# Residue replacements in a minibinder against a DUF4145 protein

The target is a DUF4145 domain-containing protein from Pseudomonadota.

Target sequence: MEPMAGANRGPVPKEVPRNIATDYIESCRVLTISPKASAALARRCLQAVLRAHGYVAKDLAREIDMLLSETDTTKAIPITLRTVVDGIRNFGNFSAHPITDVTTLQIIDVEPAEAEWCLEVLEECFEHFYVRPAHAAARKAALDAKLAAAGKPSSKG

Starting binder sequence: DRERRRLLRRLVEEFPSLRDPEIRREFDRGLRRLWRSPRFRRAYRRARREGASEEDALLLAAAAARFFQ

Predicted structure:
């Protein structure tokens, strides 16, 4: 699978936590100047996202394997995320490098396309982990408000 | 050299991650490579004279330098 070219690094969804959004934004801004610096930021960003959702292992490749092996159907990743995540496993230096501290930035020798691919993975992760759950919660809240106005119990879950 | 260091200092103010010494060093290595290019320097200075921010001038000049490699 060839890396997908990022046509637009638009604004980060508002649902993404600020510390995660900051690493992503700065990675995008430095990419053309230093792919190594961009990759370090993107890697830390991706590790933070995965670990925030329970995917914790000794390196990013294993954390990605945990994500791809998720058996809880309520947490199942969409095909678009699976496609880009499968692609990142081909970047051995990027994905297999040991994790010593999620807050520490690690310089890894990468090609510009590898850094760009990680940013695309992050964008799909943002949709899956932050945007869609927030929208689902908002829809439930809107429904519950209508039920309350009609004198009915809140919706289940 | 002086102009490059000023740009880097400005970017550190805007990008918290550049406060990390290793990230800043790697970024500056990329910036030093660009700064060796007369085409980059001319494009950067032109963009600055025309009112572009330091970051915008950097991105425009980096693209100009790569176009003719």
């Amino acid at each position: 699978m060839e890396p997908m070219a990022g046509a637009n690094r638009g604004p980060v969804p508002k649902e993404v936590p600020r510390n995660i959004a900051t690493d992503y934004i700065e990675s995008c801004r430095v990419l053309t100047i230093s792919p190594k610096a961009s990759a370090a930021l993107a890697r830390r960003c991706l590790q933070a996202v995965l670990r925030a959702h329970g995917y914790v292992a000794k390196d990013l490749a294993r954390e990605i394997d945990m994500l791809l092996s998720e058996t809880d159907t309520t947490k199942a990743i969409p095909i678009t995320l699976r496609t880009v995540v499968d692609g990142i496993r081909n970047f051995g230096n990027f994905s297999a490098h040991p994790i010593t501290d999620v807050t520490t930035l690690q310089i890894i020798d990468v090609e510009p396309a590898e850094a760009e691919w990680c940013l695309e993975v992050l964008e799909e992760c943002f949709e899956h982990f932050y945007v869609r759950p927030a929208h689902a919660a908002a829809r439930k809240a809107a429904l519950d408000a209508k039920l309350a106005a009609a004198g009915k119990p809140s919706s289940k879950g | 050299d002086r102009e490059r260091r000023r740009l880097l200092r400005r970017l550190v103010e805007e990008f918290p991650s550049l406060r990390d010494p290793e990230i800043r060093r790697e970024f500056d290595r990329g910036l030093r490579r660009l700064w060796r290019s007369p085409r980059f320097r001319r494009a950067y200075r032109r963009a600055r004279r025309e009112g572009a921010s330091e970051e915008d001038a950097l991105l425009l000049a980096a693209a100009a330098a790569r176009f003719f490699q």

All structures and outcomes here come from computational prediction and scoring, and none has been confirmed by experiment.

## E22K

What follows from reversing the charge of E22, in the binder's helix 2?

Result: Predicted binding is essentially unchanged, so the starting design remains the running best. The glutamate only grazes target L105 and I107. Lysine forms a hydrogen bond to the backbone of target L105, with no evident benefit.

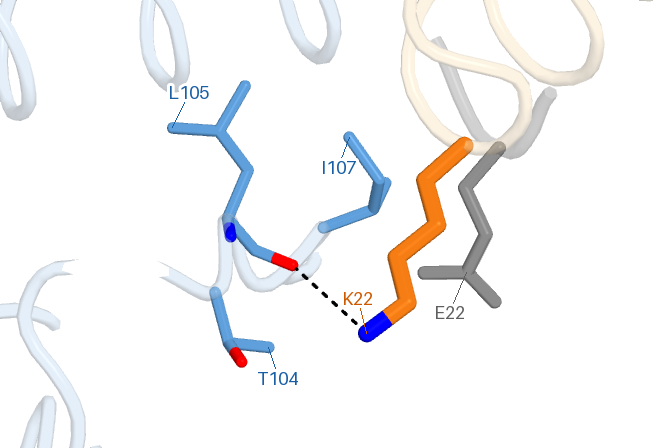
E22K near target T104, L105 and I107, with the old side chain gray, the new one orange and target residues blue. Here and below, any dashes link polar atoms that lie close in one sampled model; the text counts only contacts that most of the models share.

## S17W

How does tryptophan fare in place of the binder's loop residue S17?

Result: The variant is inferior by the score and is set aside. Serine hydrogen-bonds to target E26, including through a backbone contact, and rests against target L41. With tryptophan, the binder cannot be placed reliably, which suggests that this spot needs a small polar residue.

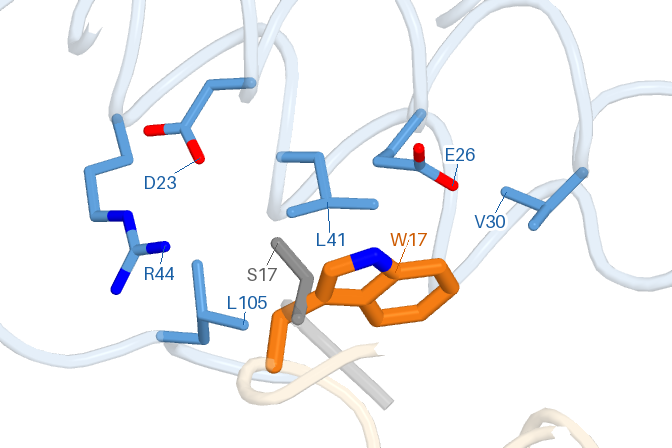
S17W among target D23, E26, L41 and R44.

## E55Y

What happens when tyrosine replaces E55 in the binder's helix 4?

Result: The replacement is predicted to boost binding and enters the running best. Glutamate forms a salt bridge with target R29, whereas tyrosine lies against that arginine and hydrogen-bonds to its backbone. Together, these contacts appear to outweigh the charge pair.

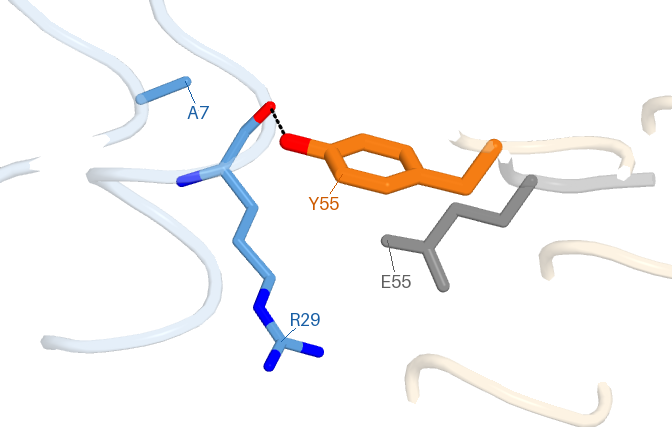
E55Y beside target A7 and R29.

## L59K

Does a lysine at the binder's L59, also in helix 4, help or hurt?

Result: Superior by the score, this variant becomes the running best. Leucine only brushes target T32, and lysine makes no lasting contact, so the contacts do not explain the gain. A charged residue may simply suit a position at the edge of the interface.

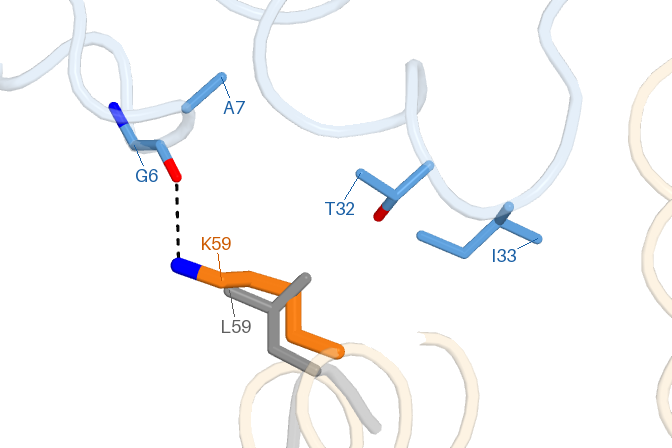
L59K with target G6, A7, T32 and I33.

## S17Y

What does tyrosine do in place of S17 in the binder's loop?

Result: It is predicted to diminish binding sharply, and serine stays. In the running best, serine hydrogen-bonds to target D23 and E26 and nestles against target E26 and L41. The variant has no dependable pose. Tyrosine keeps a hydroxyl but carries it on a large ring, so bulk is the likely problem, as with tryptophan.

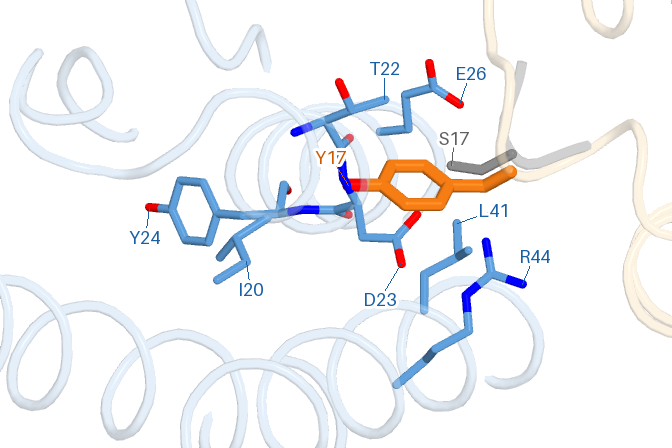
S17Y laid onto the earlier design's pose, with target D23, E26, L41 and R44.

## A62M

How does the binder respond when A62 in helix 4 grows to methionine?

Result: The variant is inferior by the score and is dropped. Alanine skims target T32, while methionine reaches target I33 and the binder shifts. Binder R33 gains a hydrogen bond to the backbone of target I33, but binder S17 loses its bond to target D23 and its packing with target E26. The salt bridge from binder D20 to target R44 also breaks. The new contacts seem to cost more than they return.

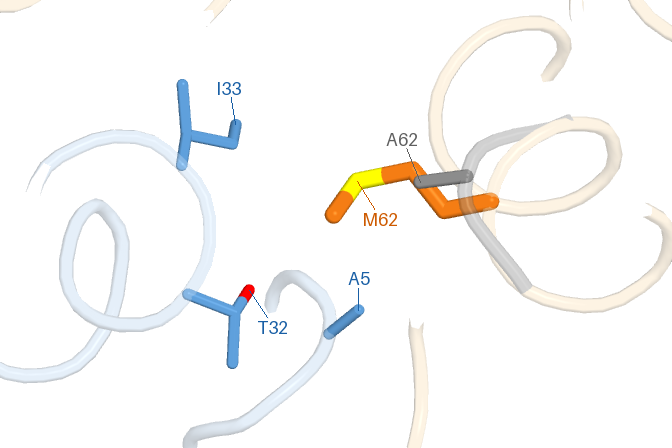
A62M near target A5, T32 and I33, with the old binder laid onto the new pose.

## L18Y and F27W

What comes of pairing L18Y in the binder's loop with F27W in helix 2?

Result: The pair is predicted to diminish binding greatly, and neither is kept. Position 18 loses its slight touch on target E26, while tryptophan adds target R29 to phenylalanine's partners, V30 and I33. The binder moves, gaining contacts with target A37, L105 and I107 but losing hydrogen bonds to target D23 and S34 and the packing of binder L34 against target I33. This variant cannot separate the two replacements' effects.

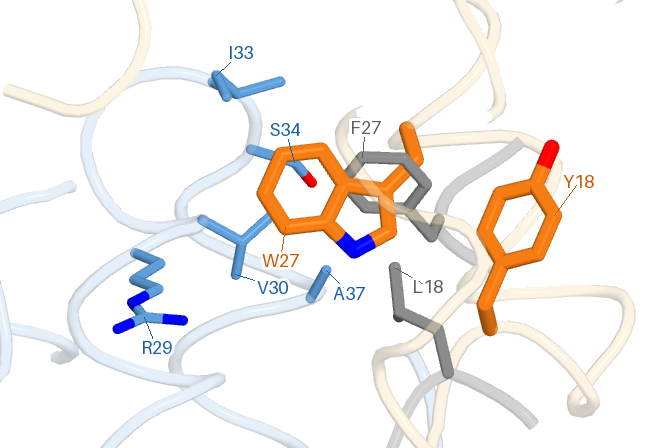
F27W and L18Y, with target R29, V30, I33 and S34.

## L31F

What is the effect of phenylalanine at L31, in the binder's helix 2?

Result: By the score it is inferior, so leucine remains. Leucine scarcely reaches target I33, whereas the ring presses against it and the pose changes. Making room for the ring may disturb the fit.

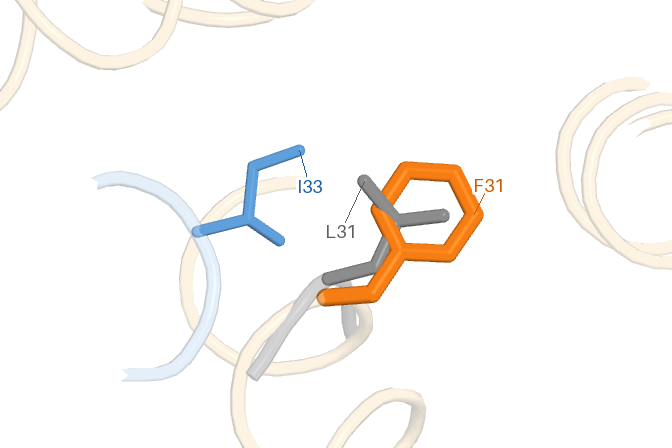
L31F beside target I33.

## F15I and L34Y

How does the binder fare with F15I in its loop and L34Y in helix 2?

Result: Together they are predicted to boost binding, and both join the running best. Isoleucine retains contact with target E26 and R29 and adds V30, while tyrosine, like leucine, sits against target I33. Binder E14 gains a backbone hydrogen bond with target R29. Meanwhile, binder Y55 loses its hydrogen bond to that arginine, and binder S17 loses its bond to target D23 and its packing with target E26. Covering the nonpolar valine may help, but neither replacement can be credited alone.

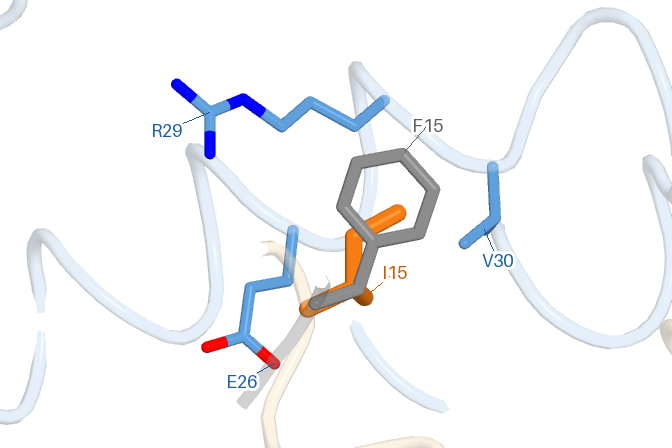
F15I with target E26, R29 and V30.

## F27H

What changes with histidine at the binder's F27, in helix 2?

Result: This variant is far inferior by the score and is discarded. Phenylalanine covers target V30, I33 and S34. Histidine keeps only the first two, although binder L58 now meets target I33. A smaller, polar ring is probably a poor match for this largely hydrophobic patch.

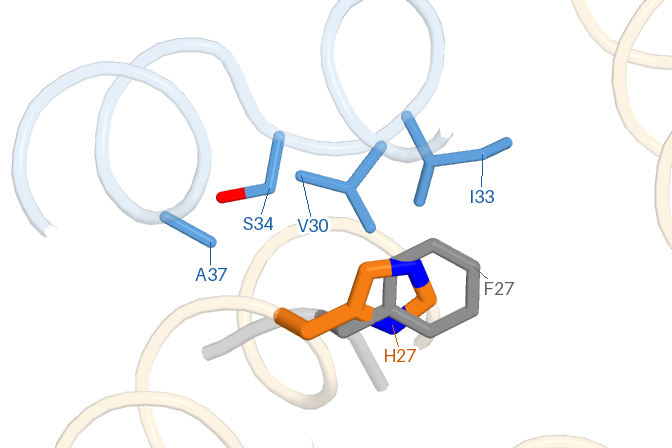
F27H with target V30, I33, S34 and A37.

## R33L

What does exchanging the binder's R33 for leucine do in helix 2?

Result: The score hardly moves, and arginine stays. Neither side chain holds a steady contact with the target, which may be why the lost charge matters little.

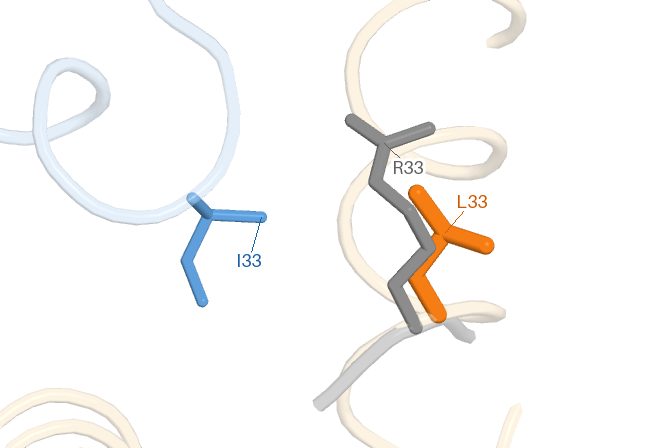
R33L near target I33.

## L31I

How does isoleucine compare with its isomer at the binder's L31?

Result: It is predicted to diminish binding severely and is not kept. A glancing contact with target I33 becomes firmer packing, which does not explain so large a loss. Isoleucine branches close to the backbone and may sit less comfortably in helix 2. As with phenylalanine, closer contact here brings no reward.

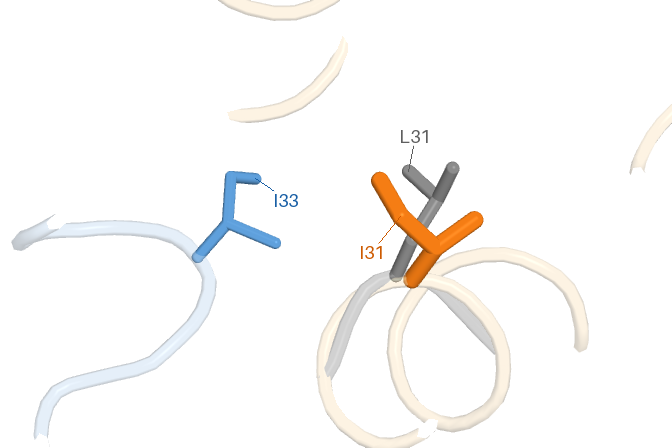
L31I beside target I33.

## Y55Q

What if glutamine takes the place of Y55 in the binder's helix 4?

Result: Predicted binding holds level, and the running best keeps tyrosine. Both residues lie against target R29, so the ring appears dispensable. Added contacts from binder I23 to target I107, and from binder L31 and L58 to target I33, yield no net gain.

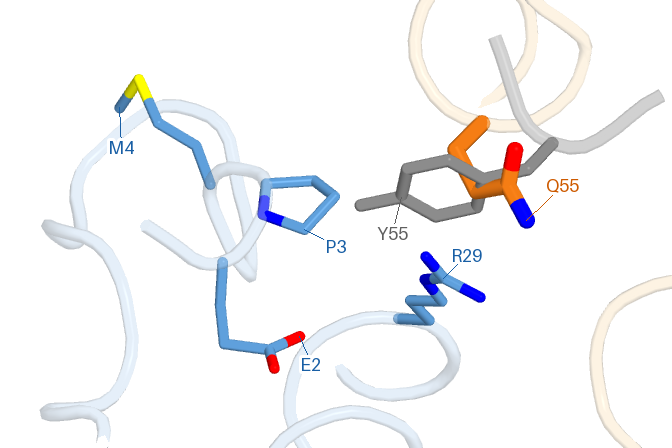
Y55Q with target E2, P3, M4 and R29.

## Y55E

What happens when binder position 55 returns to its original glutamate?

Result: The two are comparable by the score, so tyrosine again stays. Glutamate rests against target R29 and restores the salt bridge, while binder L31 and L58 gain contact with target I33. Tyrosine's earlier advantage may have depended on its hydrogen bond to the target backbone, which it has since lost.

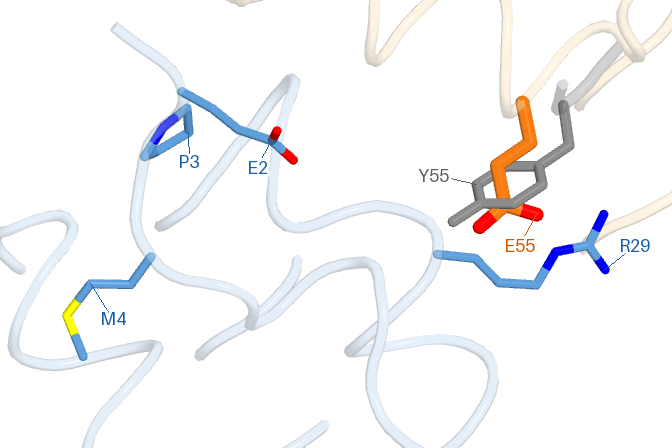
Y55E with target E2, P3, M4 and R29.

## E26D

What is the effect of shortening the binder's own E26, in helix 2, to aspartate?

Result: The replacement is predicted to boost binding and is carried forward. Glutamate leans on target K36 and I107. Aspartate sits against target K36 and A37, forms a salt bridge with that lysine and makes a backbone hydrogen bond with target S34. The helix may now seat more snugly.

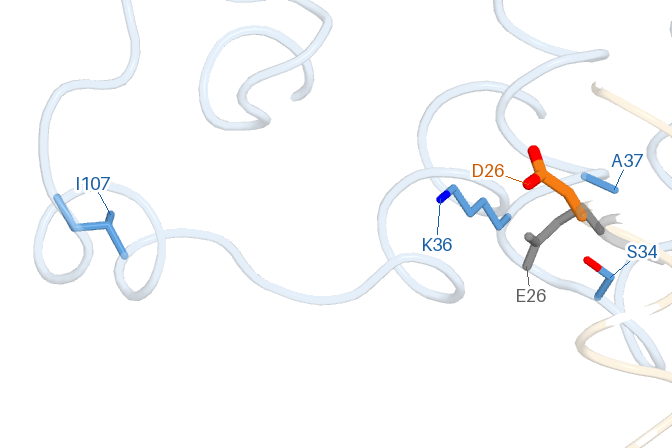
Binder E26D among target S34, K36, A37 and I107.

## D56V

How does valine fare at D56, in the binder's helix 4?

Result: The variant is much inferior by the score, and aspartate is retained. Aspartate has no stable target contact, yet the valine variant cannot be positioned with confidence. The contacts offer no explanation, though valine's weak preference for helices could unsettle the binder itself.

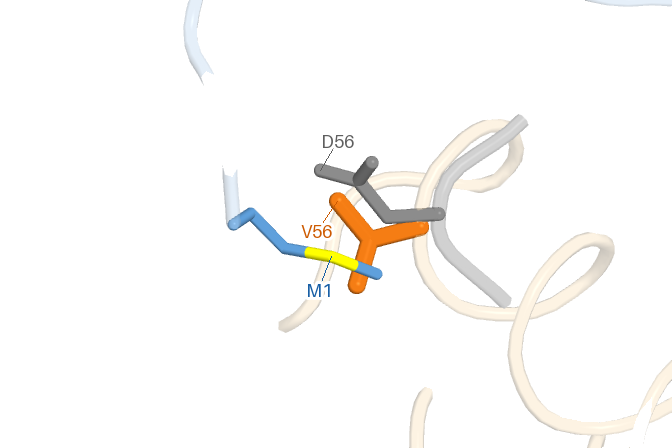
D56V laid onto the earlier design's pose, with target M1.

## D26M

What follows when uncharged methionine replaces the binder's D26 in helix 2?

Result: Predicted binding stays about the same, and aspartate remains. Methionine gives up the salt bridge but preserves the backbone hydrogen bond with target S34 and the packing against target K36 and A37, while also reaching A40. Either the shared contacts matter most, or extra packing offsets the lost charge pair.

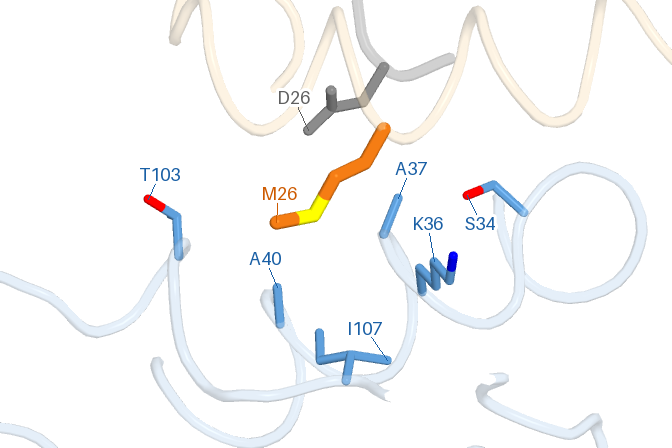
D26M among target S34, K36, A37 and A40.

## Y34A

What does trimming the binder's Y34 to alanine do in helix 2?

Result: The variant roughly ties with the running best, which keeps tyrosine. Alanine only grazes target I33, where tyrosine makes full contact, but binder F67 now meets that residue and may compensate. This hints, without proof, that F15I contributes more to the earlier paired gain.

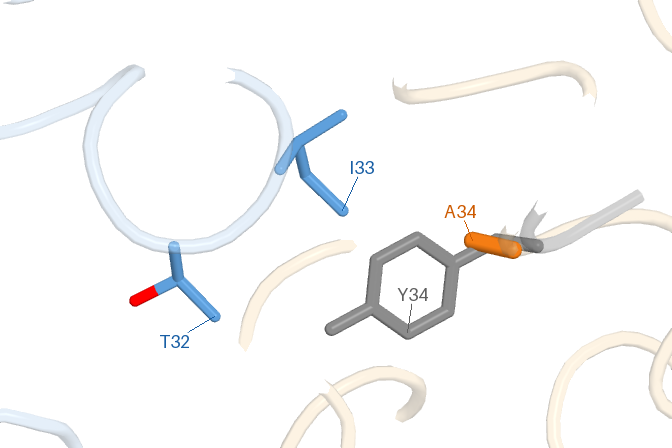
Y34A near target T32 and I33.

## F27W

How does tryptophan fare at the binder's F27 when it is the only replacement?

Result: It is predicted to diminish binding steeply, so phenylalanine stays. The fit against target V30, I33 and S34 gives way to an uncertain pose. Taken with the histidine variant, this suggests a site sensitive to both size and polarity.

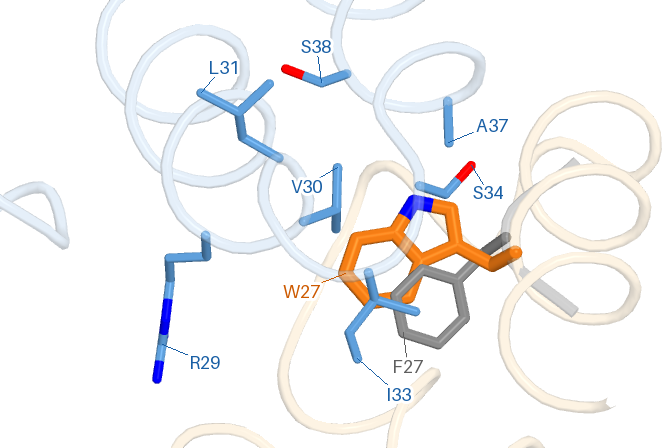
F27W laid onto the earlier design's pose, with target V30, I33, S34 and A37.

## The overall best and what the target wants

The overall best carries F15I, E26D, L34Y, E55Y and L59K. It is far superior to the start by the score, and its interface is predicted with confidence.

Final binder sequence: DRERRRLLRRLVEEIPSLRDPEIRRDFDRGLRRYWRSPRFRRAYRRARREGASEYDALKLAAAAARFFQ

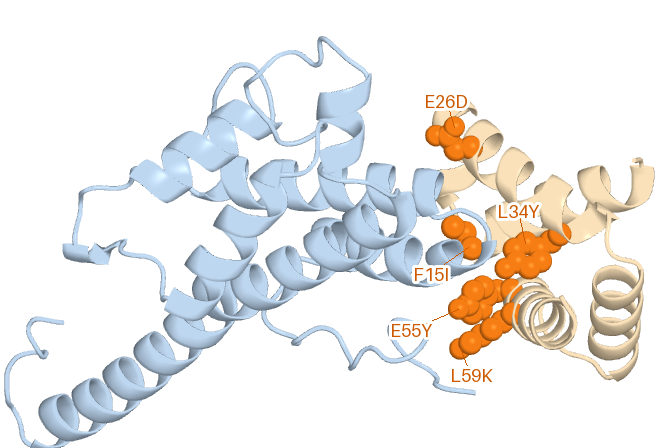
The whole final complex, with the target pale blue, the binder pale orange and side chains that differ from the start as orange spheres.

The predictions favor well-fitted hydrophobic cover over target V30 and I33. Binder F27 is central, with phenylalanine strongly preferred to histidine or tryptophan. Around it, binder I15 meets target E26 and V30, and binder Y34 and F40 meet target I33, although position 34 tolerates alanine.

They also favor a small polar residue at binder position 17, where serine hydrogen-bonds to target E26 and R44 and joins binder I23 against target L41. Binder position 26 does best with aspartate or methionine, both of which lie against target K36 and A37 and make a backbone hydrogen bond with target S34. At binder position 55, tyrosine, glutamine and glutamate all serve against target R29 in the later designs.

The predictions argue against large rings at binder position 17, phenylalanine or isoleucine at 31, methionine at 62 and valine at 56. Extra contact with target I33 is not enough in itself, and is best avoided when it shifts the binder's pose.